Client: The target is an ArsR family transcriptional regulator, with this sequence: MEDKNESLKERILKEMTVDYSNALEKNFEIAKQMVQITKEGKINVLKKESLTVREQIQAYLIGKLYAKVAGLTDNEFVGNKEFEDELGLPGGSLRPQLKNLRDSNQISQKKSGNNVLHFMPLNLVERTLNDLKVKLK

The starting binder is an antibody Fv: VH: QVQLVQSGAEVKKPGASVKVSCKASGYTLTDHHIHWVRQAPGQGLEWVGWINPQLDITFYAQKFRGRVTMTRDTSISTAYMELSRLRSDDTAVYYCARIGEGYRYNGFGYWGRGTLVTVSS VL: QAVLTQPPSVSGAPGQRVTISCTGSSSNIGAGYAVHWYQQLPGTAPKLLIYGNNNRPSGVPDRFSGSKSGTSASLAITGLQAEDEADYYCQSYDFSLYARVFGGGTQLTVL

In silico complex, binder last:
């Protein structure tokens, strides 16, 4: 019974766990069609006219992940003012979509003092990119 | 109240290794890269590299590649820099640093007090 | 040899204006990377003075200002005070080195 339980534990750790640390490298070619990163570390969402506000948010957050790996920024967290400034959208358009995305677990949030910051968790990168590329055909 | 608290001064002989620690408090270590910067006595600042503590990804300045290793232990909110095959010209104060607050902030707003490493025969 | 070039020293009298230059190349400042400035008092860690070319962190007086043009940047200090006597460093990013790069430092003396 104990040997079976230890064997099951080993099998779970080996076969039922997943590591998302490679998500950015694996999905690089799709991501490169969605975003560009300037030398200053700003994220340009490509073909914005073909994307909804929600999709622009998701693409922007993915771009932040790649910019962080490149060392052009040191973190992936984005506040409301950054979205407004960088996507050129009013807060009234952004806040409902941010709420919708986090309530549906399509992005994640983090509290920093009184501010809510948003980010793309690594486990959502591949699905999000696959959904986005369908819209750019 | 972000703080970066570094380990104490070290004296080493040529050929040895040194491991400097940098304990982060007031924020979650994995939220930001940690940069390492050194300053030889009477000299300027020299960038050594960074670590992404979330993904355990590192990038080192070419001068240090092959001799420096940056690691972290997220359970104790601590980053480390190890420098091997020490030479007398590695004598310097070693700082850890993090960017400041704000979404357009990319300068080093937070610094440790520095760790003096002296390499002498 | 520092990647960014700064004068080794500058001086000024109390109340005067001084400038500290920071000269880079097409692979760093000239490529559009931001310039940051640090003040270092003797025996202390550097303190961020200017970030993103011309922004002051909270607590930095408005007599400190930064600018960038072409491959160069400048730190200006107006209304010079005795407490401004320190070493000053510029910093940018260099795409050919994939590295943050510093200037060699400028020692400011207040006469």
């Amino acid at each position: 019974m104990e040997d079976k339980n230890e064997s099951l534990k080993e099998r779970i750790l080996k076969e039922m766990t997943v590591d998302y640390s490679n998500a950015l490298e694996k999905n690089f070619e799709i991501a490169k069609q969605m975003v560009q990163i300037t030398k200053e570390g700003k994220i340009n969402v490509l073909k914005k006219e073909s994307l909804t506000v929600r999709e622009q948010i998701q693409a922007y957050l993915i771009g932040k992940l790649y910019a962080k790996v490149a060392g052009l920024t040191d973190n992936e967290f984005v506040g409301n003012k950054e979205f407004e400034d960088e996507l050129g959208l009013p807060g009234g358009s952004l806040r409902p979509q941010l709420k919708n995305l986090r309530d549906s677990n399509q992005i994640s949030q983090k509290k920093s003092g009184n501010n809510v910051l948003h980010f793309m968790p690594l486990n959502l990168v591949e699905r999000t990119l696959n959904d986005l590329k369908v819209k750019l055909k | 109240q972000v703080q970066l608290v570094q380990s104490g001064a070290e004296v080493k002989k040529p050929g040895a290794s040194v491991k400097v620690s940098c304990k982060a408090s007031g924020y979650t270590l994995t939220d930001h890269h940690i940069h390492w910067v050194r300053q030889a006595p009477g000299q300027g600042l020299e960038w050594v590299g960074w670590i992404n503590p979330q993904l355990d990804i590192t990038f080192y300045a070419q001068k240090f590649r092959g001799r420096v290793t940056m690691t972290r232990d997220t359970s104790i909110s601590t980053a480390y820099m190890e420098l091997s095959r020490l030479r007398s010209d590695d004598t310097a104060v070693y700082y850890c640093a993090r960017i400041g607050e704000g979404y357009r902030y990319n300068g080093f707003g937070y610094w440790g007090r520095g760790t003096l490493v002296t390499v002498s025969s | 040899q520092a990647v960014l070039t700064q004068p080794p020293s500058v001086s000024g009298a109390p109340g005067q204006r001084v400038t500290i230059s920071c000269t880079g190349s097409s692979s760093n400042i000239g490529a559009g990377y931001a310039v940051h400035w640090y003040q270092q008092l003797p025996g202390t860690a550097p303190k961020l003075l200017i970030y993103g070319n011309n922004n002051r962190p909270s607590g930095v007086p408005d007599r400190f200002s930064g600018s960038k043009s072409g491959t160069s940047a400048s730190l200006a200090i107006t209304g010079l005070q005795a407490e401004d006597e320190a070493d000053y460093y510029c910093q940018s990013y260099d795409f050919s080195l994939y590295a943050r790069v510093f200037g060699g430092g400028t020692q400011l003396t207040v006469l």

Where do they meet?

Consultant: The site spans target helices and loops. At its centre, target D74 hydrogen bonds with VH H33 and H35. VH CDR3 reaches an acidic patch at target E82, D85 and E86, while VL lies against target K39 and L72. Numbering is sequential along each chain, not by an antibody scheme. All the structures and binding outcomes here are computed, not measured.

Client: Round one is VH D31N. D31, in CDR1, rests against target F77 and forms a salt bridge with target K110. What does this substitution do to binding?

Consultant: Predicted binding becomes weaker, so the start remains the current lead. The variant has no reliable placement, though losing the charge that pairs with K110 is a plausible cause.

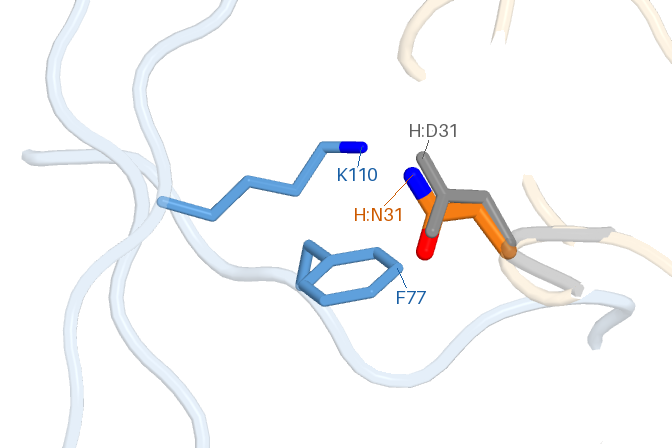
VH D31N overlaid on the earlier pose, with the old side chain gray, the new one orange, and target F77 and K110 blue. Dashes in these pictures mark polar contacts in a single prediction; the text follows the consensus of the predictions, so the two can differ.

Client: VH I99, in CDR3, sits against target D74. Is binding lower or higher after I99R?

Consultant: Lower, in the prediction. The arginine's position is uncertain. It might seem a natural partner for aspartate, but may be too long for a spot already shared with two histidines.

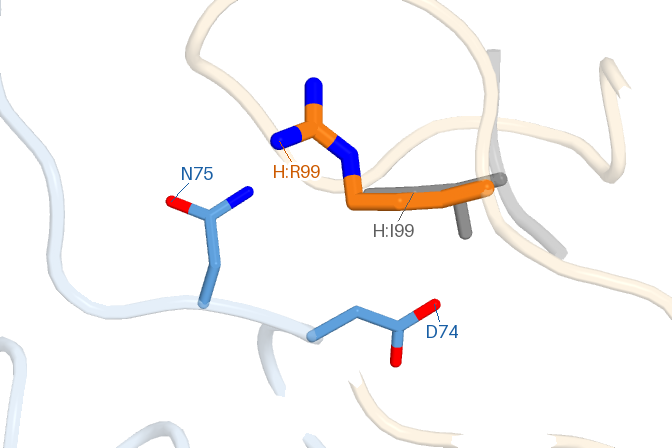
VH I99R with target D74 and N75.

Client: Next come VH D31V and W50H together. D31 meets target F77 and K110, and W50, in CDR2, covers target G71. Does this variant outperform the current lead?

Consultant: No, it is predicted to underperform. No dependable pose emerges. The pair removes both a charge and a broad aromatic surface, so neither substitution can be blamed alone.

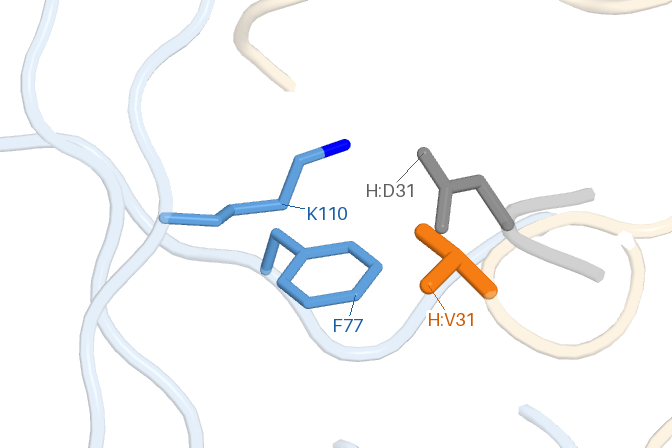
VH D31V with target F77 and K110.

Client: What consequence does VH D31M have, at that same contact with target F77 and K110?

Consultant: Modelled binding weakens, again without a clear pose. A flexible hydrophobic side chain apparently cannot stand in for aspartate in this design.

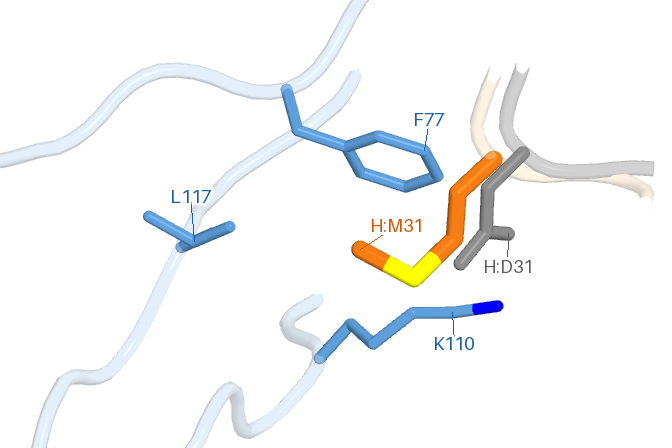
VH D31M with target F77, K110 and L117.

Client: VH L55, in CDR2, touches target L122. Is binding lower or higher with L55V?

Consultant: It is computed to be lower. The new contacts are unresolved, but valine is shorter and may fail to reach the hydrophobic partner.

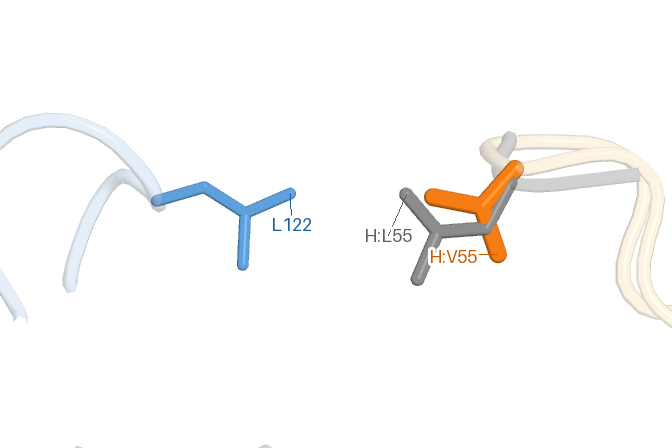
VH L55V overlaid on the earlier pose, with target L122.

Client: VH R104, in CDR3, forms a salt bridge with target E86 but lies near the positive target K42. Is it correct to say R104Y outperforms the current lead?

Consultant: No, predicted performance is on par, so R104 stays. Tyrosine lies against both residues and hydrogen bonds to E86. Those contacts and the relief of repulsion may offset the lost salt bridge.

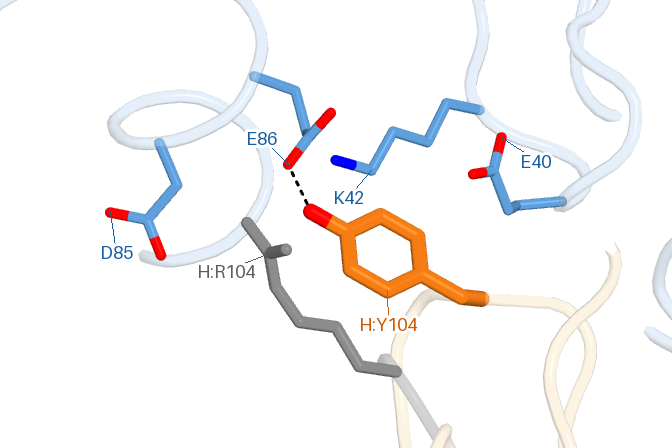
VH R104Y with target E40, K42, D85 and E86.

Client: VL Y93, in CDR3, leans on target L72. What does Y93M do to binding?

Consultant: Predicted binding becomes much stronger, making this the current lead. Methionine only grazes target G71 and L72, while VH Q54 gains a hydrogen bond to target K68. Such light contact hardly explains so large a gain. Perhaps removing the rigid ring lets the whole Fv settle better.

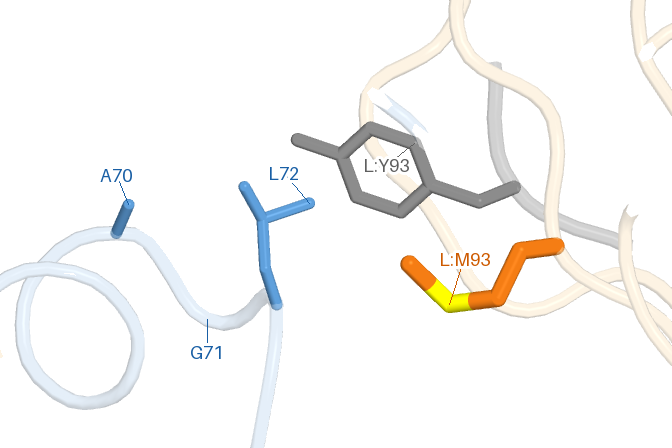
VL Y93M with target A70, G71 and L72.

Client: VH Y103, in CDR3, lies along target K81 and E82 and hydrogen bonds to target D85. Is binding lower or higher after Y103K?

Consultant: Far lower, by prediction, and the variant cannot be placed with confidence. Although the patch is acidic, a positive charge seems a poor replacement for a ring that covers the helix and presents a hydroxyl.

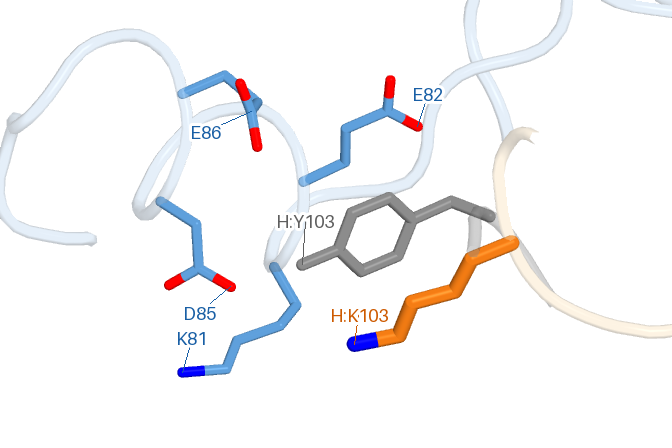
VH Y103K with target K81, E82, D85 and E86.

Client: The next round pairs VH N106E with VL Y33M. N106, in CDR3, has no consistent target contact. Y33, in CDR1, touches target K39 and E40 and hydrogen bonds to the K39 backbone. Does the pair outperform the current lead?

Consultant: Yes, it is predicted to, and both substitutions carry forward. VH E106 still has no consistent contact, and VL M33 keeps the packing without the hydrogen bond. Target K68 gains a bond to the VH D31 backbone and loses the one to VH Q54. These contacts do not clearly explain the gain, and neither substitution is tested alone.

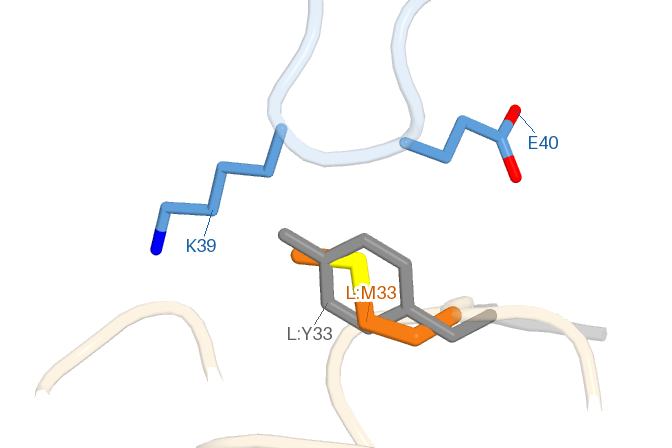
VL Y33M with target K39 and E40.

Client: VL M93 now just brushes target G71. What consequence does the reversal, M93Y, have?

Consultant: Computed binding becomes weaker, so M93 stays. Tyrosine regains its contact with target L72, yet trails methionine in both backgrounds. That suggests fit matters more here than the amount of contact.

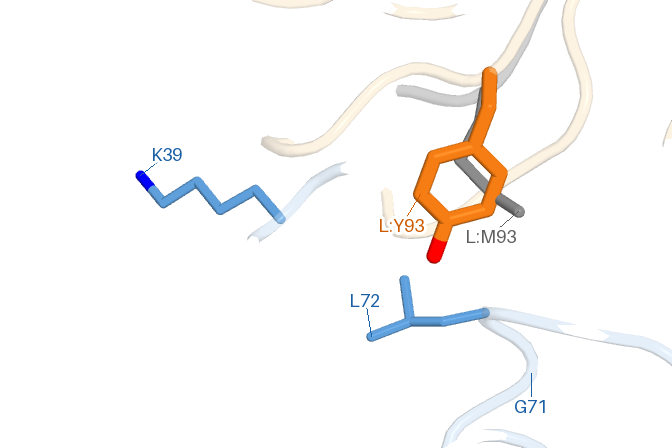
VL M93Y with target K39, G71 and L72.

Client: VH D31 now has its backbone bond to target K68, besides touching F77 and pairing with K110. Is binding lower or higher after D31S?

Consultant: Neither; the prediction is essentially the same, and D31 is kept. Serine retains only the F77 contact. The salt bridge appears dispensable in this lead, possibly because the rest of the interface is more secure than at the start.

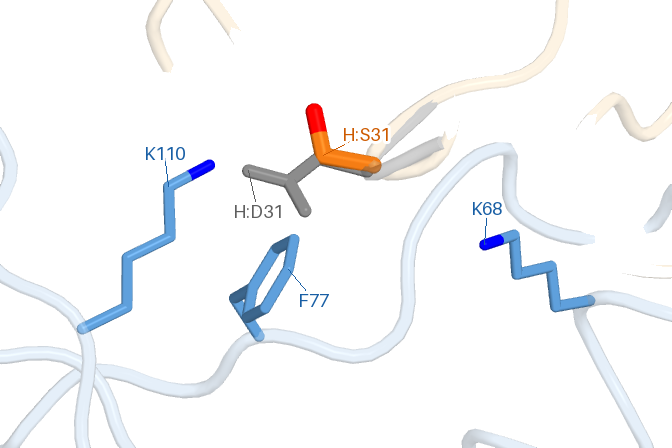
VH D31S with target K68, F77 and K110.

Client: VL F95, in CDR3, rests on target K39. Does F95S outperform the current lead?

Consultant: Yes, it does in the prediction, and it becomes the current lead. Serine still touches K39, while VH W50 adds contact with target A70 and VH Q54 regains its bond to target K68. A small polar residue here may let VH seat more closely.

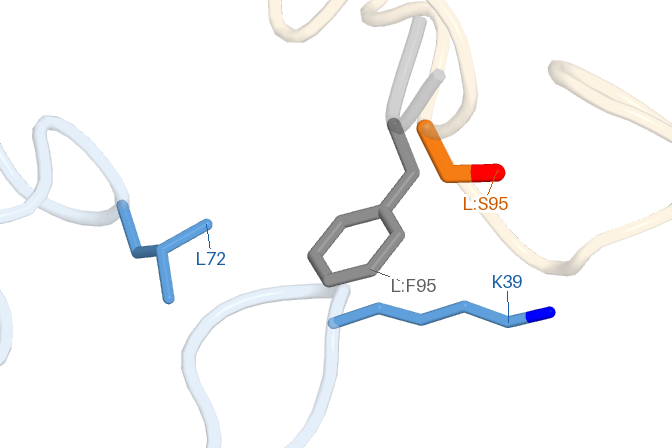
VL F95S with target K39 and L72.

Client: In this lead, VH D31 still touches target F77 and pairs with K110. What does D31N do to binding now?

Consultant: Predicted binding is about unchanged, so D31 remains. Asparagine keeps the F77 contact, loses the salt bridge and makes a backbone bond to target K68. VH Y103 gains a bond to target E86, while VH Q54 loses its bond to K68. Since the same substitution hurts the starting design, its effect seems to depend on the surrounding interface.

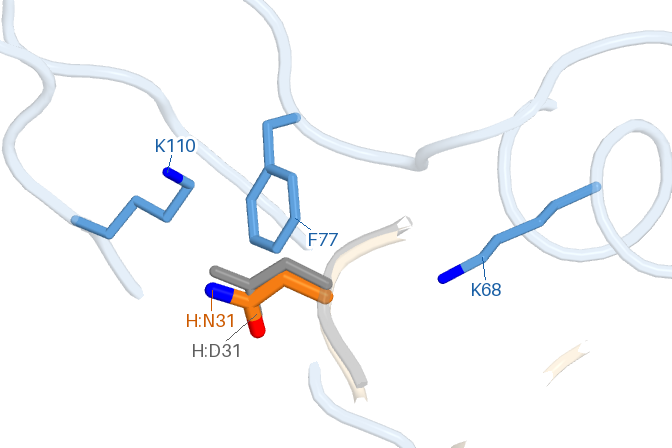
VH D31N with target K68, F77 and K110.

Client: VH L55 now sits against target S21. Is binding lower or higher after L55K?

Consultant: Lower, as modelled. Lysine bonds to the S21 backbone, forms a salt bridge with target E25 and touches target V69. VH E101 gains a bond to target S112, but VH I57 loses contact with V69. The added polar contacts may not repay that loss and the cost of stripping water from lysine.

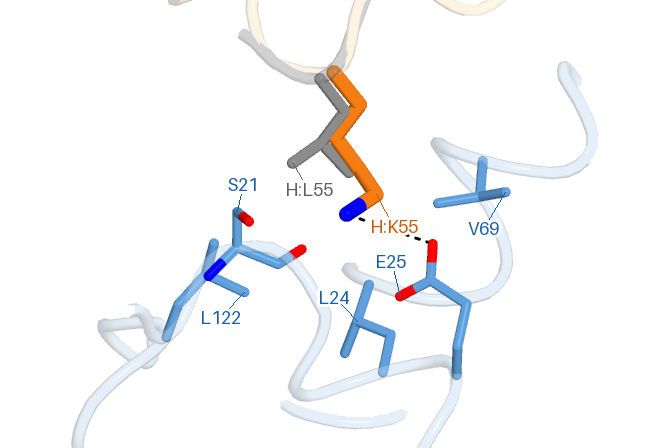
VH L55K with target S21, L24, E25, V69 and L122.

Client: Which design ranks best overall?

Consultant: The one carrying VH N106E with VL Y33M, Y93M and F95S. Its predicted binding is far better than the start's, with moderate confidence in the modelled interface. Its sequence is: VH: QVQLVQSGAEVKKPGASVKVSCKASGYTLTDHHIHWVRQAPGQGLEWVGWINPQLDITFYAQKFRGRVTMTRDTSISTAYMELSRLRSDDTAVYYCARIGEGYRYEGFGYWGRGTLVTVSS VL: QAVLTQPPSVSGAPGQRVTISCTGSSSNIGAGMAVHWYQQLPGTAPKLLIYGNNNRPSGVPDRFSGSKSGTSASLAITGLQAEDEADYYCQSMDSSLYARVFGGGTQLTVL

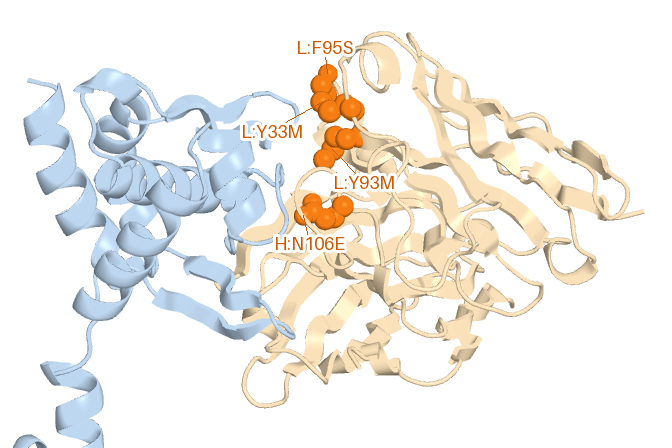
The final complex, with the target pale blue, the binder pale orange, and side chains that differ from the start as orange spheres.

Client: So what does this target want from a binder?

Consultant: The predictions favor surrounding target D74 with VH H33, H35 and I99, plus a salt bridge from VL R100, though only I99 is probed. At the acidic helix they favor tyrosine at VH 103, with arginine or tyrosine at VH 104. Leucine suits VH 55. Aspartate is the safest choice at VH 31, although the improved designs tolerate serine or asparagine.

On VL, they favor methionine at 93 and serine at 95 over aromatic rings. Methionine at VL 33 is supported only together with glutamate at VH 106. They argue against shortening VH L55 to valine, and against long positive side chains at VH 55, 99 or 103, even with acidic target residues nearby.